# Substitutions in a nanobody against SprT-like domain-containing protein

Target, SprT-like domain-containing protein: MVLLTKQNLRKLYACFVRLPPFCNYRMPAPHKVTFKVVNDLDTYGWFVNDPPRIEISRLCEDFEKINETLLHEMIHCMLWYNKHKDFDAHGDKFNKYAEIVCNLYGYDKEEF

Starting nanobody, numbered sequentially along the chain: QVQLVESVGGLVQPGDSLRLSCAASGPRHSILIRAWFRQVPGKEREFVSHIFYDGSTKYADSVEGRFTISRDSAKRTVYLQMNTLAPEDTAAYYCAASYSNNINAVRPEDYASWGQGTLVTVSS

Computed backbone of the complex, before any changes:
């Protein structure tokens, strides 16, 4: 049982920042990130910089999709926080970490 | 990368209206901006309009008041309603998507994904 709430998203973020690959990089402290739950019918989630915010849509129907989406947005957050200019693109750096996350957590790279 | 496909454009007369659509498929992550650009042969792509994830919109001065951008998230589709068309609106129209939160994303290089374009001709 997982309620999609901003409080639970922060707790999941706090767990993931202590796990690979994020544990190897600077990440904003969990209390410094805003979390929102939204009712979007198209997009699973977003990372918005300055100030850092992660939004997850109720389109995410289960715990696995919530985690997958949160991890996806955490890659953008990591790249942004570590000053990569292409933090908001799905370019080579994003794809490198996306592949690592998919391999570690068992996600489909084509859908991630 | 998200894939974008524009509707078929058309040949219309001055004063006519035309509605373009742009359907997205593929990954559902992180798209913050959907936009329309246009290009006349020999010129650079020109910003027409964009719509942010929160529904706010922006228009080029040349189209404001005549064109309206809108979004149907359930269909993953954005629309460009073009009213009061004039010969100067003749161009290839492209839809585009950006993953960034750049509220001034009016340059083609601000966009990561592009459709193939569709021709709109307003007879002179």
């Amino acid at each position: 049982m997982v309620l999609l709430t901003k409080q639970n998203l922060r707790k999941l973020y706090a767990c993931f920042v202590r796990l690979p690959p994020f544990c190897n990089y600077r990440m904003p402290a969990p209390h410094k990130v805003t979390f929102k739950v939204v009712n979007d019918l198209d997009t699973y989630g977003w990372f918005v910089n300055d100030p850092p915010r992660i939004e997850i849509s109720r389109l995410c129907e289960d715990f696995e999709k919530i985690n997958e989406t949160l991890l996806h947005e955490m890659i953008h957050c990591m790249l942004w926080y570590n000053k990569h200019k292409d933090f908001d693109a799905h370019g080579d750096k994003f794809n490198k970490y996306a592949e690592i996350v998919c391999n570690l957590y068992g996600y489909d790279k084509e859908e991630f | 990368q998200v894939q974008l496909v524009e509707s078929v454009g058309g040949l219309v007369q001055p004063g006519d209206s035309l509605r373009l659509s742009c359907a997205a498929s593929g990954p559902r992550h992180s798209i913050l901006i959907r936009a329309w650009f246009r290009q006349v042969p020999g010129k650079e792509r020109e910003f027409v309009s964009h719509i942010f994830y929160d529904g706010s919109t922006k228009y080029a001065d040349s189209v404001e008041g005549r064109f309206t951008i809108s979004r149907d998230s359930a269909k993953r589709t954005v629309y460009l309603q073009m009213n009061t068309l004039a010969p100067e609106d003749t161009a290839a129209y492209y839809c585009a998507a950006s993953y960034s939160n750049n509220i001034n994303a009016v340059r083609p290089e601000d966009y990561a994904s592009w459709g193939q374009g569709t021709l709109v001709t307003v007879s002179s």

All structures and outcomes here are computed predictions, and real binding may differ.

## L32->F/Y53->F

In the starting nanobody, our first template, L32 in CDR1 rests against target W46. Y53 in CDR2 touches target W46 and V48 and hydrogen-bonds to target R53.

Changing both to phenylalanine is predicted to boost binding greatly, and this variant becomes the template. F32 reaches both W46 and V48, F53 keeps only W46, and binder R34 gains a salt bridge to target D42. Broader nonpolar packing at 32 may explain the gain, though neither substitution is isolated.

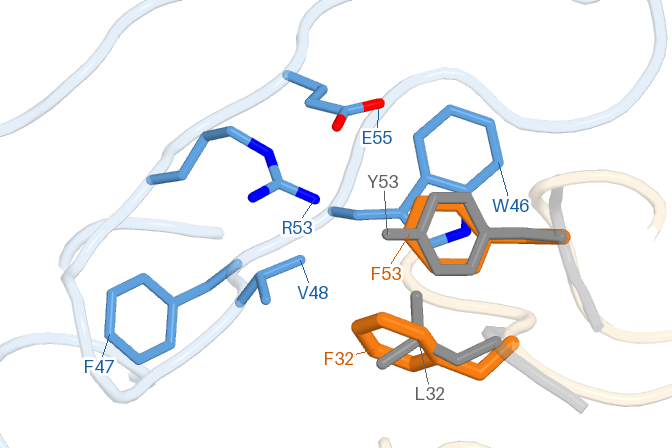
L32->F/Y53->F near target W46, V48 and R53, with old side chains gray, new ones orange and target residues blue. Each close-up shows one of several predicted models, with close polar atoms joined by dashes; a bond that most other predictions lack is treated as absent in the text.

## F32->Y/F53->W

Both template phenylalanines lie against target W46, and F32 also meets V48.

The larger rings underperform badly in silico. Y32 trades V48 for a hydrogen bond to the target's F47 backbone, W53 adds V48 and E55, and binder R71 loses its salt bridge to target D40. The extra bulk may shift the nanobody.

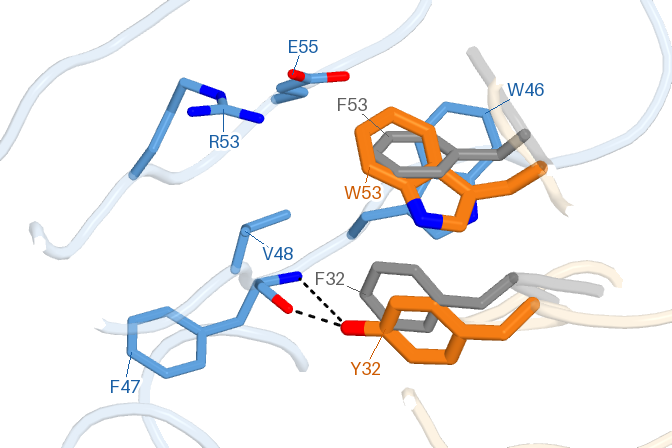
F32->Y/F53->W beside target W46, F47, V48 and E55.

## R28->P/F32->L

Binder R28 contacts target D42, Y44 and L59, forms a salt bridge with D42, and hydrogen-bonds to the backbone of L41, D42 and Y44. F32 covers target W46 and V48.

This variant is far less likely to bind, by the model, and cannot be placed reliably. Proline lacks both arginine's charge and a backbone NH, while leucine offers less surface than phenylalanine; either could matter.

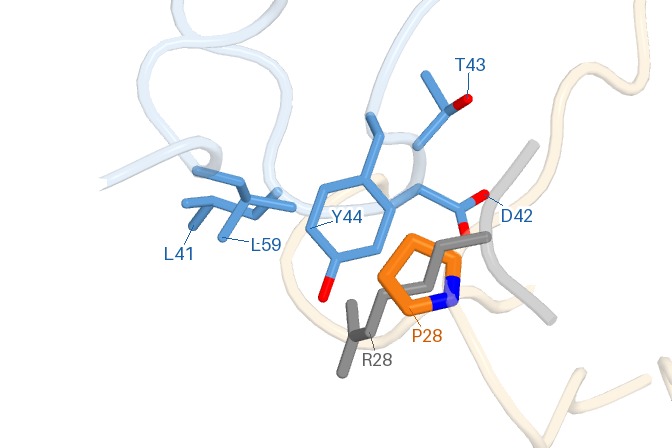
R28->P near target D42, Y44 and L59.

## F32->W/N101->G

Binder F32 sits on target W46 and V48, while N101 in CDR3 only grazes V48 and D88.

The pair is predicted to diminish binding sharply. W32 keeps both partners and adds F47, and G101 still brushes D88, so the contacts do not explain the loss.

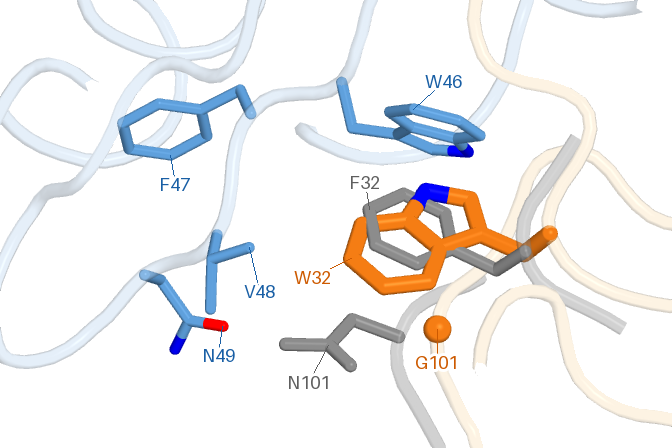
F32->W/N101->G beside target W46, F47 and V48.

## R28->S/Y99->K

Binder R28 grips the target loop around D42 and Y44, and Y99 in CDR3 leans on target H90.

In silico, the variant underperforms by a wide margin, with no dependable binding arrangement. Serine probably cannot replace arginine's reach and charge, and lysine offers H90 no ring.

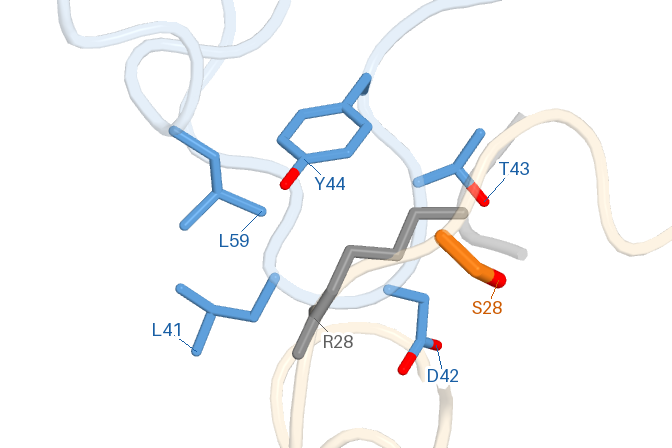
R28->S near target D42 and Y44.

## S30->A/S100->P

Binder S30 hydrogen-bonds to target E73 and pairs backbone to backbone with G45. S100 hydrogen-bonds to target D88.

Replacing both serines is predicted to diminish binding. A30 and P100 merely touch W46 and D88, respectively. Binder H29 loses target Y44 and gains H90, and I31 loses its backbone bond to W46. Removing hydroxyls beside acidic residues is a plausible cost.

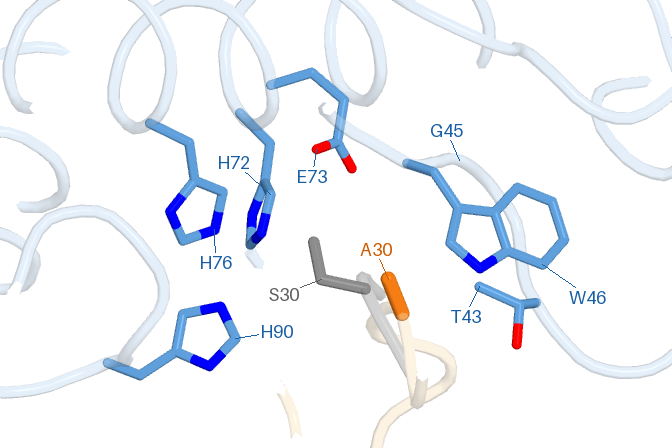
S30->A among target G45, W46 and E73.

## S30->N/I103->R

Binder S30 bonds to target G45 and E73, whereas I103 in CDR3 has no lasting target contact.

This variant is more likely to bind, by the model, and becomes the template. N30 keeps serine's bonds and adds others to H72 and H76 on a target helix, while R103 finds no steady partner. The richer network probably helps, but an indirect effect of R103 remains possible.

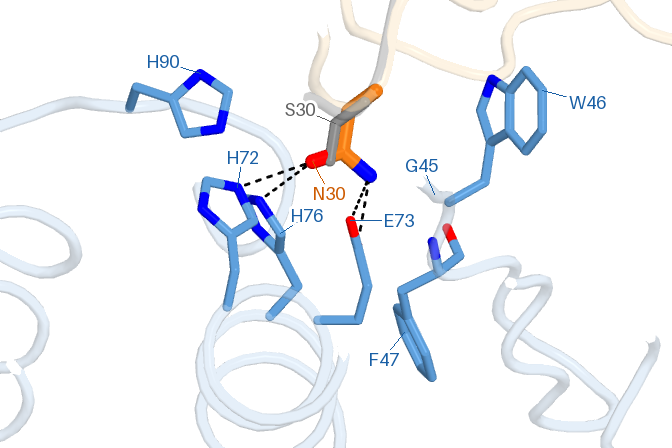
S30->N facing target H72, E73 and H76.

## R28->N/N101->S

Binder R28 lies along target D42, Y44 and L59, while N101 skims V48 and D88.

Shortening both is predicted to diminish binding severely, and no trustworthy complex emerges. Because N101 touches so little, the lost arginine is the likelier cause.

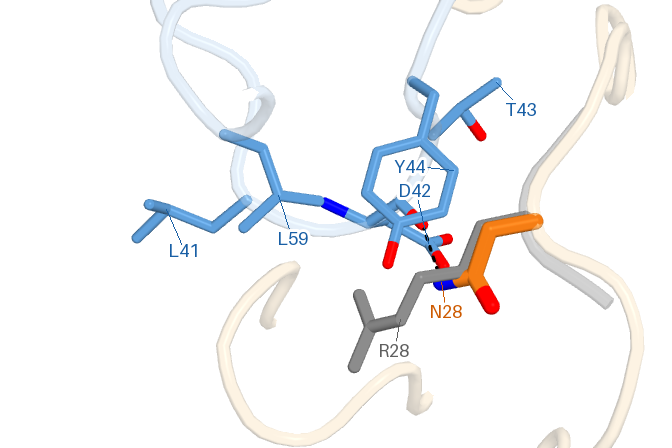
R28->N beside target D42, Y44 and L59.

## F32->D/F53->Q

The binder's two phenylalanines share target W46, with F32 extending to V48.

The polar replacements leave the nanobody much less likely to bind, by the model, and its placement uncertain. Burying aspartate's charge against this nonpolar patch is probably costly, and both rings are lost at once.

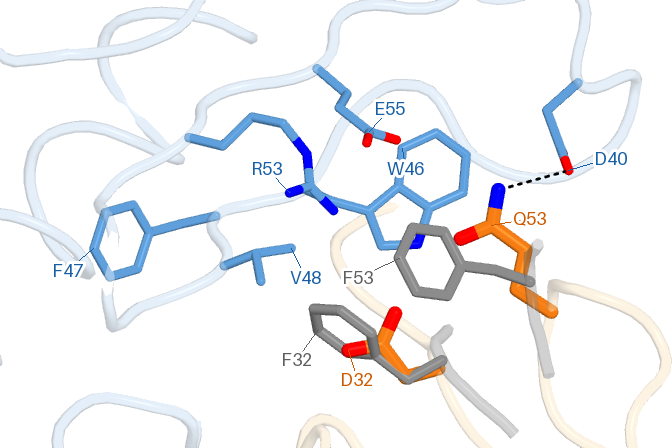
F32->D/F53->Q around target W46 and V48.

## N30->L/I31->Y

Binder N30 hydrogen-bonds to target G45, H72, E73 and H76, and the backbone of I31 bonds to W46.

This variant greatly underperforms in silico and has no convincing docked position. Leucine resembles asparagine in size, but its side chain cannot hydrogen-bond, which may leave the helix's polar groups unsatisfied. Tyrosine might also crowd the loop.

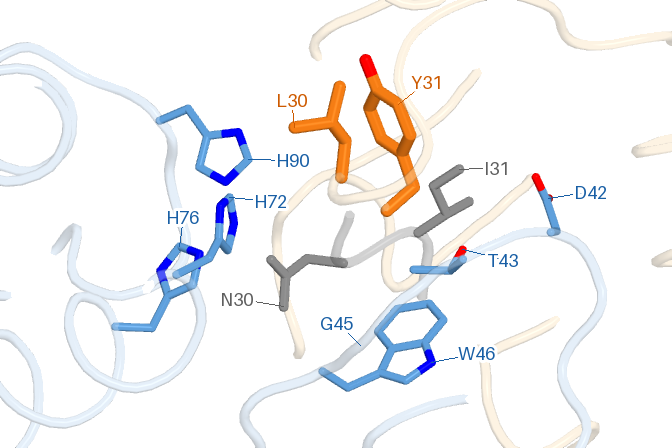
N30->L/I31->Y near target G45, W46, H72 and H76.

## F53->Y

Binder F53 touches only target W46, and this substitution restores the starting residue.

Tyrosine outperforms phenylalanine in silico and joins the template. It keeps W46 and adds packing and a hydrogen bond with target E55, the likely benefit of its hydroxyl. This suggests that the first variant's gain comes from F32, although the template has since changed.

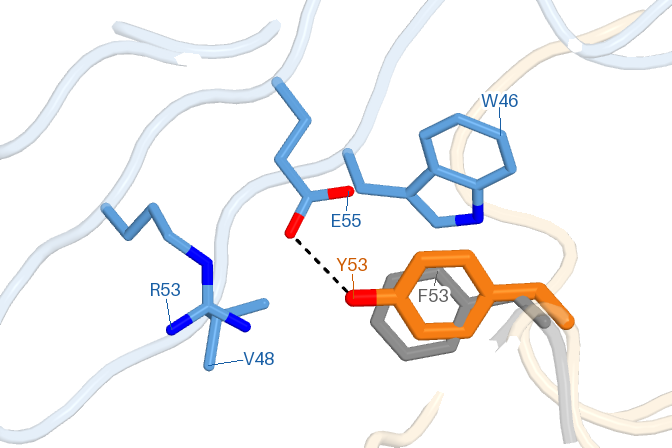
F53->Y beside target W46 and E55.

## N30->H/Y53->R

Binder N30 links target G45 with H72, E73 and H76, while Y53 engages W46 and E55.

Together the substitutions are predicted to boost binding, and both enter the template. H30 hydrogen-bonds to target E73, D88 and the backbone of G45 and F47, and rests against H76. Binder R53 keeps W46 and forms a salt bridge with E55, despite the like charge of the target's own R53 nearby.

Elsewhere, binder P27 gains target E111 and H29 gains T69, while binder R71 and S100 lose their bonds to D40 and D88. Both new side chains plausibly suit their acidic neighbours, but their contributions cannot be separated.

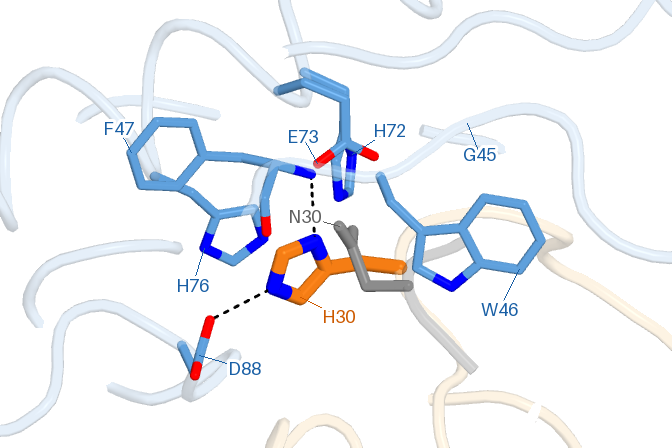
N30->H among target F47, E73, H76 and D88.

## Y99->G

The ring of binder Y99 rests on target H90.

With glycine, the nanobody is less likely to bind, by the model. G99 loses H90 and only grazes D88. This single substitution shows that tyrosine contributes, probably through packing, though glycine may also loosen CDR3.

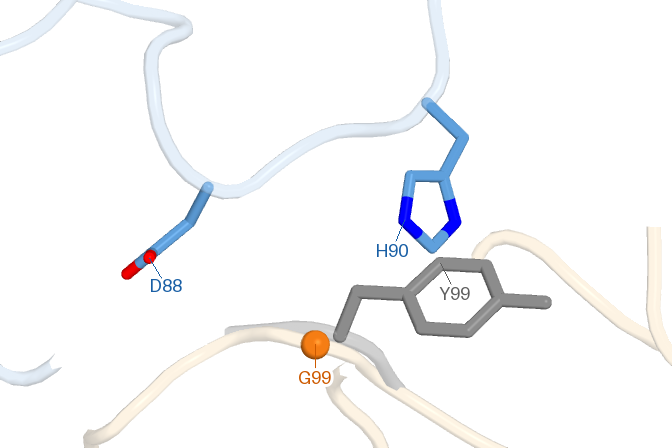
Y99->G near target D88 and H90.

## R28->Q/S100->R

Binder R28 pairs its charge with target D42 and lies against Y44, while S100 scarcely reaches D88.

The variant underperforms in silico. Q28 hydrogen-bonds to D42 and Y44, and R100 forms a salt bridge with D88. However, the bridges from binder R28 and R34 to D42 disappear, and H30 loses D88. One new charge pair apparently fails to repay these losses.

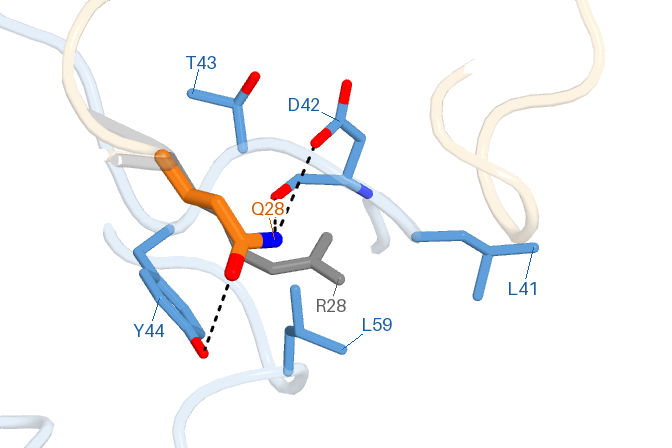
R28->Q beside target D42 and Y44.

## I31->Y/Y99->P

Binder I31 bonds through its backbone to target W46, and Y99 contacts H90.

These substitutions are predicted to diminish binding substantially. Y31 loses the W46 bond and only brushes H90, while P99 meets D88 and A89. Binder R28, H29 and H30 gain contacts, but P27 loses target E111 and H29 loses Y44 and its bond to T69, suggesting that CDR1 settles less favorably.

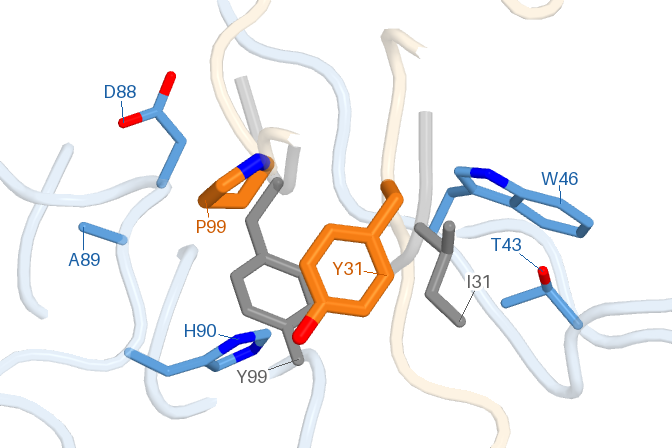
I31->Y/Y99->P near target W46, D88, A89 and H90.

## P27->L/R53->Q

Binder P27 touches target E111, and binder R53 lies on W46 while pairing with E55.

By the model, this variant is far less likely to bind, and its position on the target is unresolved. Losing proline's rigidity, arginine's salt bridge or both may be responsible.

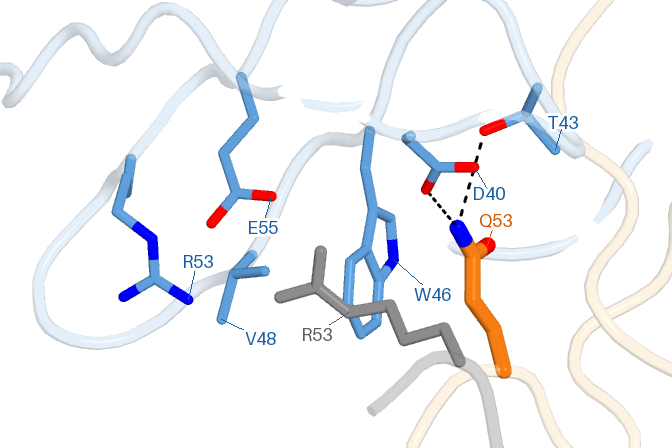
Binder R53->Q near target W46, R53 and E55.

## What the predictions favor

The best design carries S30->H/L32->F/Y53->R/I103->R and far outperforms the starting nanobody in silico, with a confidently predicted interface.

Final sequence: QVQLVESVGGLVQPGDSLRLSCAASGPRHHIFIRAWFRQVPGKEREFVSHIFRDGSTKYADSVEGRFTISRDSAKRTVYLQMNTLAPEDTAAYYCAASYSNNRNAVRPEDYASWGQGTLVTVSS

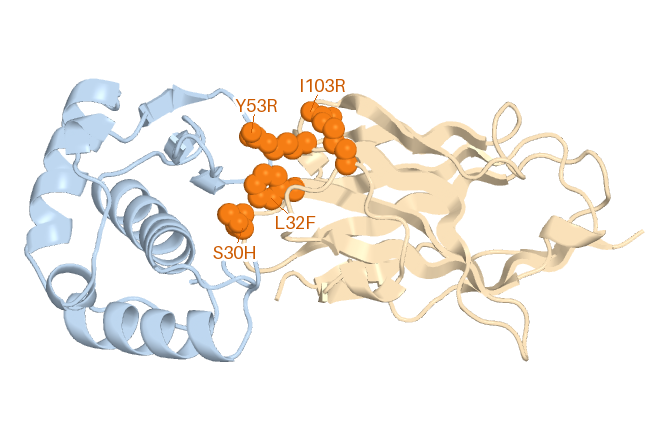
The final complex, with the target pale blue, the binder pale orange and side chains that differ from the start as orange spheres.

CDR1 carries most of the modelled interface, with binder residues 28, 30 and 31 bonding through their backbones to target Y44, G45 and W46. The predictions favor arginine at 28, which joins binder R34 and R76 around target D42. Every variant replacing it underperforms, although each has a second substitution. Position 30 favors a hydrogen-bonding side chain, such as histidine or asparagine, facing target E73 and H76.

The target's W46 and V48 patch favors phenylalanine at binder position 32. Position 53 does best with a residue that covers W46 and also bonds to E55, as tyrosine and arginine do. Tyrosine at 99 is worth keeping against target H90, while R103 has no established role.

The predictions argue against nonpolar side chains at 30, charge or extra bulk at 32, and disturbing P27 or I31, though this evidence all comes from paired substitutions. They also warn against gaining a new contact at the expense of CDR1's existing hydrogen bonds and salt bridges.